# A nanobody against a DUF86 domain-containing protein

The starting design is a 121-residue nanobody (VHH) that sits on a mostly helical surface of a DUF86 domain-containing protein from Pseudomonadota. Structures and binding changes are all computed, and none is confirmed by measurement.

Target sequence: MSKPWQPYAHHILDAIEKVRRIQTRGDIAADDILYDPALRNLQTLSEATQLLPAELKGRYPHIPWREIAGFRNILVHSYLGTIDPLTVVAVVDRHLQPLEDCVRAMLAHGQNP

Starting nanobody: QVQLVESGGGLVQAGGSLRLSCAASGFTTDYAFMAWYRQAPGKEREWVAAIYSKNGITRYADSVKGRFTISRDNAKNTVYLQMNSLKPEDTAVYYCNVKQLLEGFSFDDYWGQGTQVTVSA

A model of the two together, with the target as the first chain:
């Protein structure tokens, strides 16, 4: 039997909540004090999604799991040696809520592979 | 298809002002950035300013902070670059750019034809 996945699902929700709290304090694209911890939490979130069972993730194909897992490579691999904070804002703005809804649905259904 | 048309370039003396416009058509704008880039002869194209369509957050290159202002008219789907206190080193072709976030983390990237700005001493 594989390891329980529910702890990793909760880690994802914790990371999302922290990003949301950072966003309430100001504009992450404009403030390095907010940007850096937001980026760190997004990286933690990315790692936790890689530990979810592939079969479980396969039930939610509208979530871009591959791109979420490669998040670090996308953000570090920026042109001219910098990451564009507006790109990060757009990705968070478009994808964070659907991911949260998906992970909460997983936990509510109690699915173990 | 996204279509971008720049206007407002011209010849101006140092210290003067110009306002550039970029009219956009054919795109959905919720998760999009509209930006200005510029390219002087013999140099690489450089980013100048950007605005996020959904919430209006702006960013500027250090070389133009305090002198240039990017803004957007949502009703006309048009972005503006107000350029004040112009310097000869601002002389360049100015390009409008739109980056639109797709379903994943990929962006579509669109460019205008450019408008010439010339600042004389």
């Amino acid at each position: 039997m594989s390891k329980p996945w529910q702890p990793y699902a909760h880690h994802i929700l914790d990371a999302i909540e922290k990003v949301r709290r950072i966003q309430t304090r100001g504009d992450i694209a404009a403030d390095d004090i907010l940007y850096d911890p937001a980026l760190r939490n997004l990286q933690t979130l990315s790692e936790a999604t890689q530990l979810l069972p592939a079969e479980l993730k396969g039930r939610y194909p509208h979530i871009p799991w591959r791109e979420i897992a490669g998040f670090r490579n996308i953000l570090v691999h920026s042109y001219l040696g910098t990451i564009d904070p507006l790109t990060v804002v757009a990705v968070v703005d478009r994808h964070l809520q659907p991911l949260e809804d998906c992970v909460r649905a997983m936990l509510a259904h109690g699915q173990n592979p | 298809q996204v279509q971008l048309v720049e206007s407002g370039g011209g010849l101006v003396q140092a210290g003067g002002s110009l306002r550039l416009s970029c009219a956009a058509s054919g795109f959905t704008t919720d998760y999009a950035f509209m930006a200005w880039y510029r390219q002087a002869p013999g140099k690489e194209r450089e980013w100048v300013a950007a605005i996020y369509s959904k919430n209006g957050i702006t960013r500027y290159a250090d070389s133009v902070k305090g002198r240039f202002t990017i803004s957007r008219d949502n009703a006309k789907n048009t972005v503006y670059l107000q350029m004040n206190s112009l310097k000869p080193e601002d002389t360049a072709v100015y390009y409008c750019n739109v980056k639109q976030l797709l379903e994943g983390f990929s962006f579509d990237d669109y460019w205008g034809q450019g408008t010439q700005v010339t600042v004389s001493a």

Numbering is sequential along each chain, with no antibody scheme. CDR1 and CDR2 cover the target helix from P85 to R94, with binder Y52 and K54 both reaching target D93. In CDR3, L101 rests on the same helix, and F105 lies against target I68, F71, I74 and V91. Each variant is built on the best design so far, called the working design.

## Polar edges of the site

The modeling suggests that D30R/E103R greatly loosens binding relative to the starting design. Binder D30 has no stable contact, whereas E103 forms a salt bridge with target R94. Reversing that charge may cause repulsion, but the variant has no reliable pose to inspect.

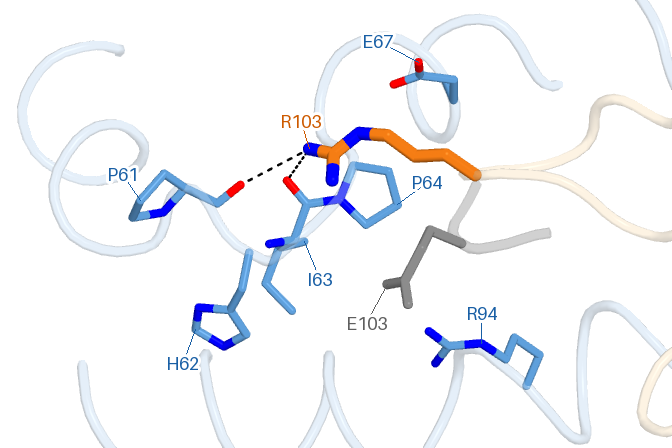
E103R near target P64, E67 and R94, with the old side chain gray, the new one orange and target residues blue. Dashes in these pictures mark polar contacts in a single prediction; the text follows the consensus of the predictions, so the two can differ.

The binder bearing D30R/K99R is predicted to fall far short of the working design. Neither original residue holds the target steadily, and the variant cannot be placed with confidence, so the contacts offer no explanation.

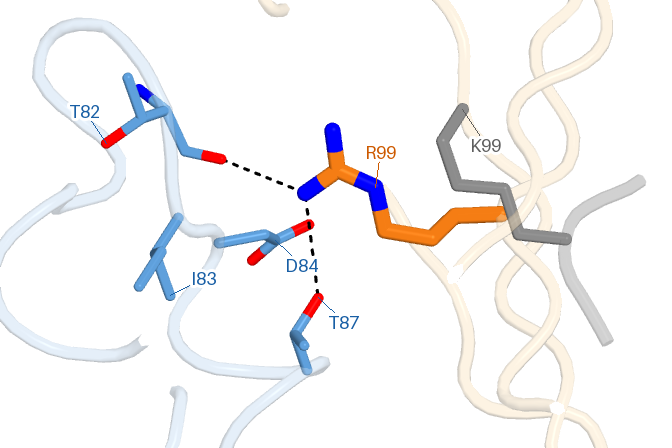
K99R beside target T82, I83, D84 and T87.

Variant I57A/K99R, predicted outcome: much looser binding. Alanine shortens a CDR2 side chain that rests on target D27, but without a trustworthy pose its effect cannot be separated from that of R99.

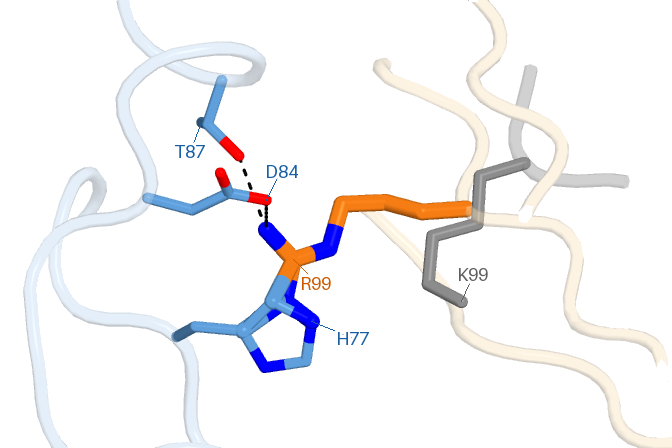
K99R with target H77, D84 and T87.

## The hydrophobic contacts

The model suggests that F33D/F105L weakens binding sharply. Aspartate brings a charge to where F33 covers target L86, T87 and A90, and leucine replaces the ring that spans F71, I74 and V91. Either could be costly, and no dependable pose emerges.

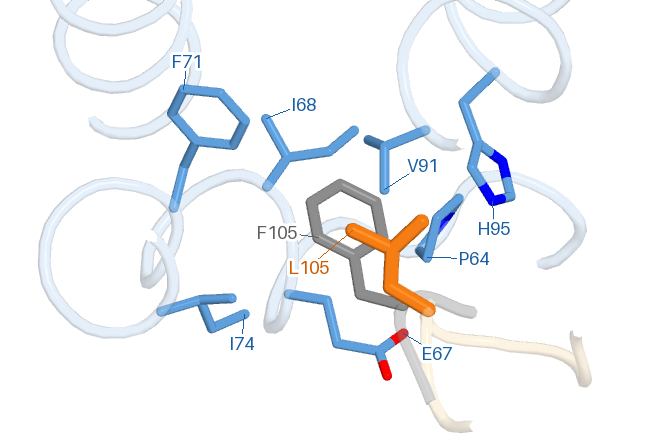
F105L, overlaid on the earlier design's pose, among target I68, F71, I74 and V91.

The binder with Y31F/F105V is expected to perform far worse than the working design. Y31, which lies on target D93 and R94, loses only its hydroxyl, while valine removes much of the bulk at 105. The binder's placement becomes uncertain.

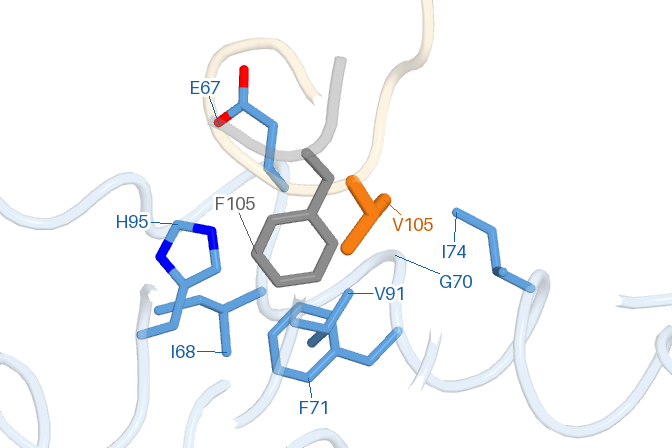
F105V with target I68, F71, I74 and V91.

For I57H/F105V, the prediction is also much looser binding, again with no settled pose. Histidine changes the contact with target D27, but the recurrence of V105 suggests that the hydrophobic patch needs a larger side chain.

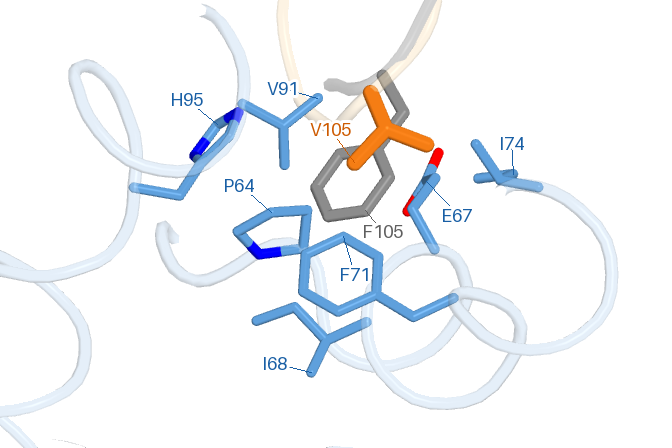
F105V near target E67, F71, V91 and H95.

Modeling indicates that G104Y/F107L greatly loosens binding. Binder G104 hydrogen-bonds to target H95 through its backbone, and F107 rests on target T87. Tyrosine may crowd the loop or restrict its shape, though the pose is too uncertain to tell.

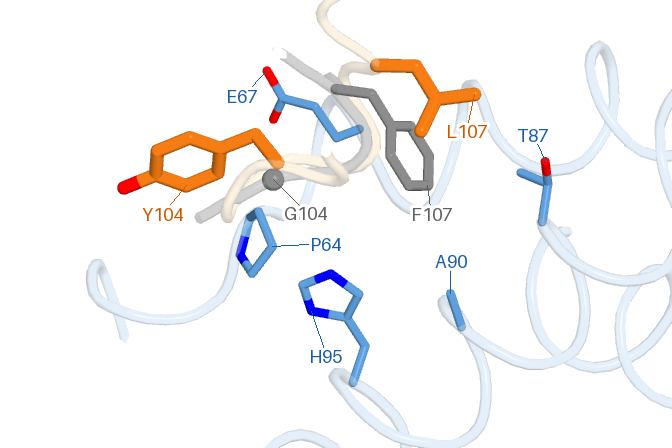
G104Y/F107L with target P64, E67, T87, A90 and H95.

## The helix face and the rim of CDR3

The binder bearing F33I/L102R is predicted to outperform the working design, and takes its place. I33 keeps target L86 and T87 but gives up A90, so a branched aliphatic side chain appears sufficient here. L102 only grazes target R94, and R102 finds no stable partner. Elsewhere, binder R59 gains a salt bridge with target D84, while K54 loses its packing on D93. The gain cannot be assigned to either replacement.

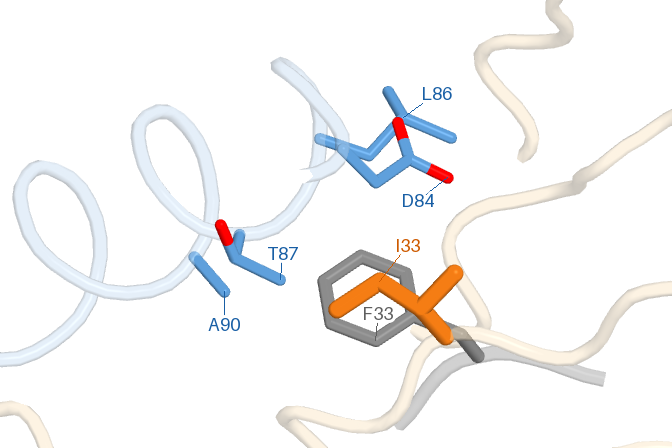
F33I against target D84, L86, T87 and A90.

Variant K99R/E103R, predicted outcome: looser than the new working design. R99 turns a glancing contact with target T87 into a hydrogen bond. E103 by now only brushes target E67 and H95, and R103 rests on P64. Binder L101 gains target H95, but R59 loses its packing on A29 and F107 on A90, which may outweigh the additions.

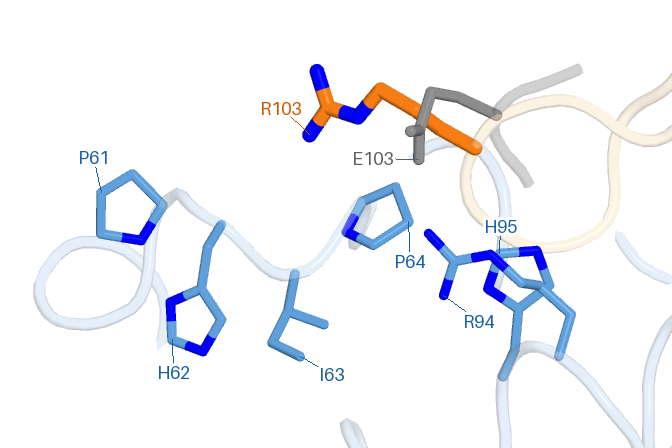
E103R beside target P64, R94 and H95.

On this background, the model suggests that D30R/E103R loosens binding. R30 has no lasting contact, while R103 lies on target P64 and forms a salt bridge with E67. Binder K54 regains its packing on target D93, but R59 again loses its packing on A29. The new charge pair is apparently not enough.

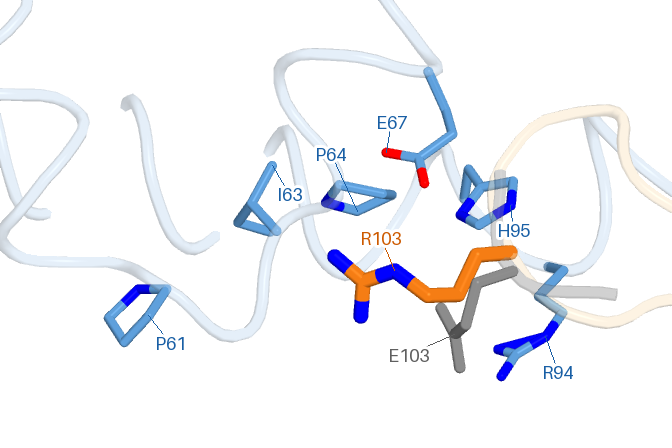
E103R with target P64, E67 and R94.

The binder carrying I57A/E103R is predicted to perform about like the working design, and is not kept. A57 gives up target D27 and only skims L86, while R103 contacts P64 and pairs with E67. Binder F105 loses target I68 and H95, and F107 loses A90. Gains and losses may roughly cancel.

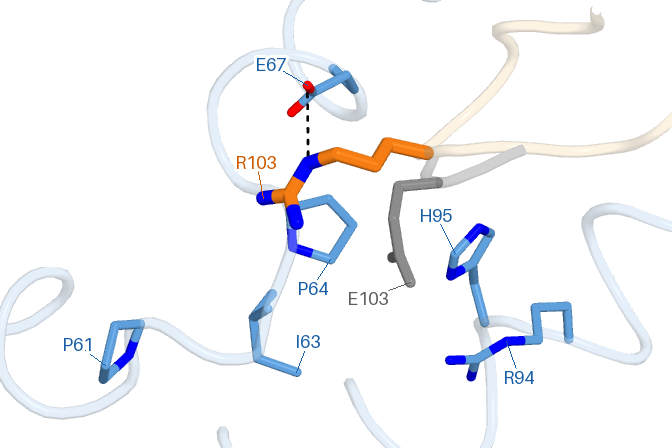
E103R near target I63, P64, E67 and H95.

## Around target D93

Variant D30R/K54G, predicted outcome: tighter binding, making it the working design. The salt bridge to target D93 passes from K54 in CDR2 to R30 in CDR1, and G54 scarcely reaches the target. Binder F105 gains target V88 and loses I68 and H95. Every earlier D30R variant retains K54, so removing the lysine may free D93 for the arginine, although neither replacement is tested alone.

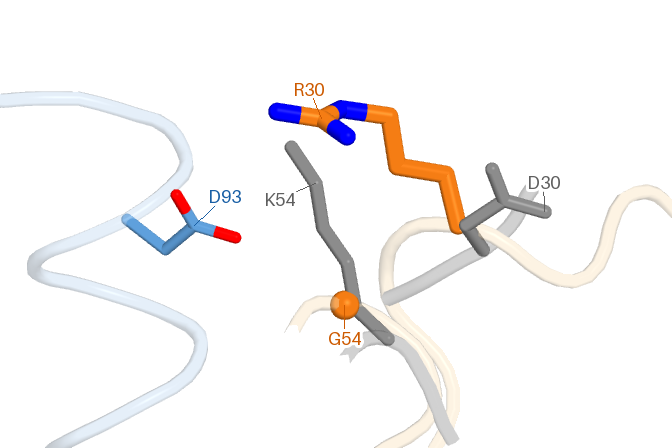
K54G and D30R around target D93.

## CDR2 and CDR3 across the site

The modeled complex suggests that R59S/G104L greatly loosens binding. R59 hydrogen-bonds to the backbone of target A29, lies along P85 and L86, and pairs with D84, whereas serine only grazes L86. L104 fits against target E67, I68, F71, V91 and H95, but the backbone hydrogen bond to H95 disappears. Binder E103 also loses target P64, and F105 loses V88. The added hydrophobic contact seems a poor exchange for these anchors.

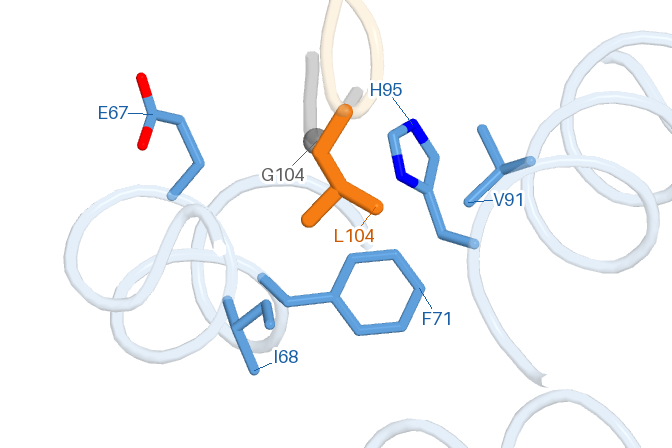
G104L among target E67, I68, F71, V91 and H95.

The binder bearing I33M/G104H is expected to underperform badly and has no credible pose. Methionine puts a more flexible chain where I33 meets target L86 and T87. Histidine, like tyrosine and leucine before it, adds bulk at 104, which hints that the loop needs glycine.

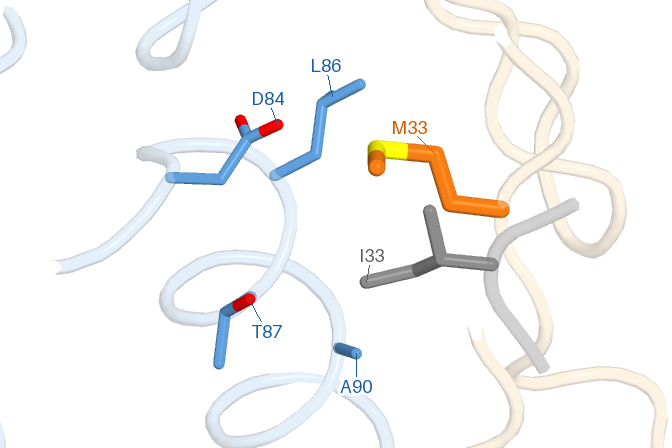
I33M with target D84, L86, T87 and A90.

For Y52N/F107H, the predicted outcome is far looser binding. Y52 covers target V89 and A90 and hydrogen-bonds to D93, while the shorter asparagine just reaches A90. H107 contacts target D84 and hydrogen-bonds to T87. The pose shifts: binder W47 and A50 meet target L86, and I33 trades T87 for A90, while Y31 leaves D93 and I57 leaves D27. Tyrosine may help hold the binder in register.

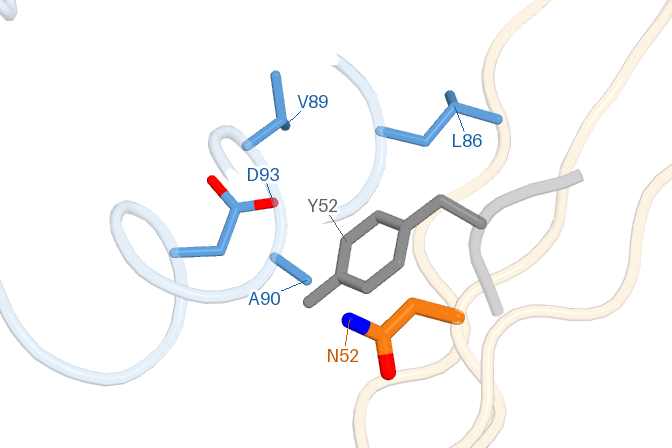
Y52N beside target L86, V89, A90 and D93.

Modeling suggests that I51W/Y52R weakens binding severely, leaving no reliable pose. I51 hardly contacts target L86, and tryptophan there could distort CDR2. Arginine might pair with target D93, but lacks the ring that covers V89 and A90.

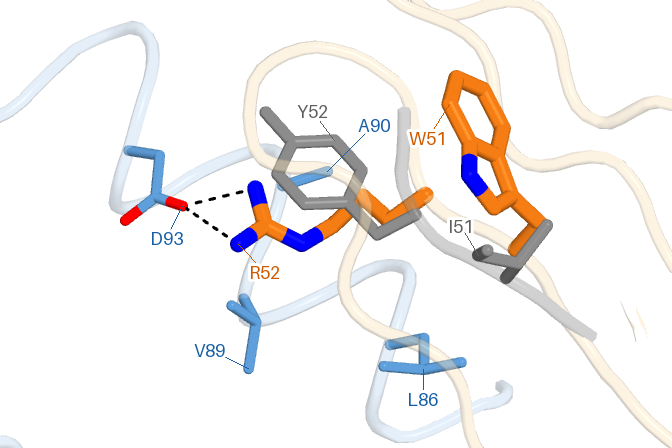
Y52R and I51W with target L86, V89, A90 and D93.

The binder with R30K/F105K is predicted to fall far below the working design, and its position is unresolved. K30 keeps the charge that pairs with target D93. K105 introduces a charge where phenylalanine meets target F71, I74, L75, V88 and V91, which seems the likelier problem.

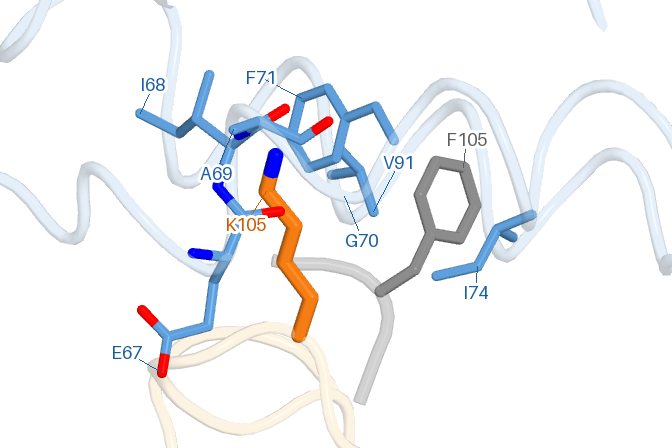
F105K, overlaid on the earlier design's pose, near target I68, F71, I74 and V91.

Variant I57A/F107T, predicted outcome: tighter than the working design, so both replacements are kept. A57 only brushes target D27 and L86, where isoleucine packs, and T107 gives up steady contact with T87. Binder R59 also loses its salt bridge with target D84. These losses do not explain the improvement.

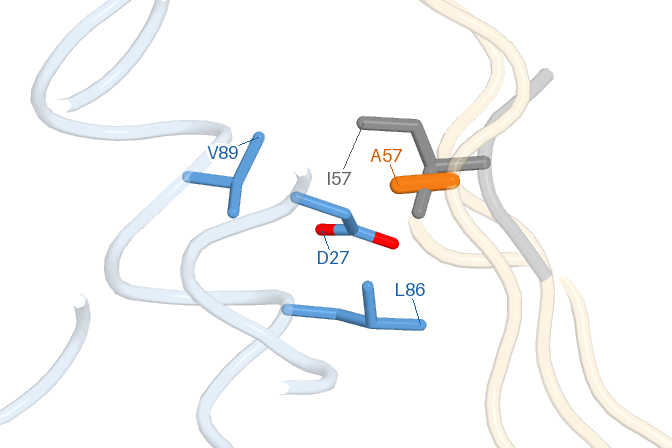
I57A with target D27, L86 and V89.

## What the target wants

The best design carries D30R/F33I/K54G/I57A/L102R/F107T and is predicted to bind far better than the start, with moderate confidence in its interface.

Final nanobody: QVQLVESGGGLVQAGGSLRLSCAASGFTTRYAIMAWYRQAPGKEREWVAAIYSGNGATRYADSVKGRFTISRDNAKNTVYLQMNSLKPEDTAVYYCNVKQLREGFSTDDYWGQGTQVTVSA

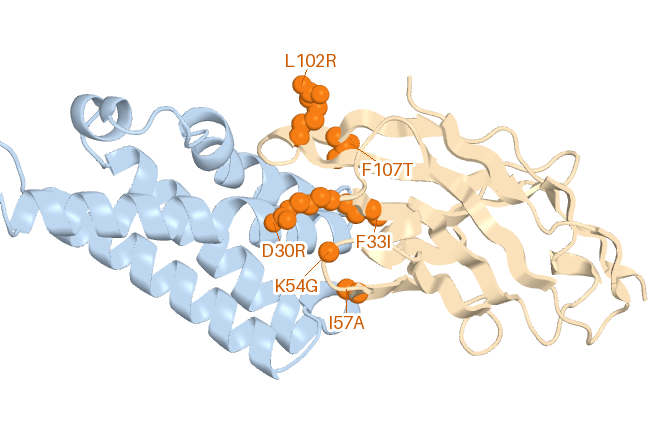
The final complex, with the target pale blue, the binder pale orange and side chains that differ from the start as orange spheres.

The predictions favor phenylalanine at binder 105, set against target F71, I74, I83, V88 and V91, beside a glycine at 104 whose backbone bonds to H95. Along the target helix, they favor isoleucine at 33 on L86 and T87, L101 on A90 and V91, Y31 on D93 and R94, and Y52 covering V89 and A90 while bonding to D93. Binder R59 holds the other edge through the A29 backbone, P85 and L86.

In the final model, binder E103 rests on target P64 and E67, and the R102 backbone bonds to R94. R30 with G54 is favored as a pair, although the R30 salt bridge is no longer evident. Positions 57 and 107 accept small side chains together.

The predictions argue against shrinking or charging 105, adding bulk at 104, and replacing Y52 or R59. Arginine at 99 or 103 never accompanies an improvement, even when it makes a new polar contact. Because every variant changes two residues, these preferences remain inferences.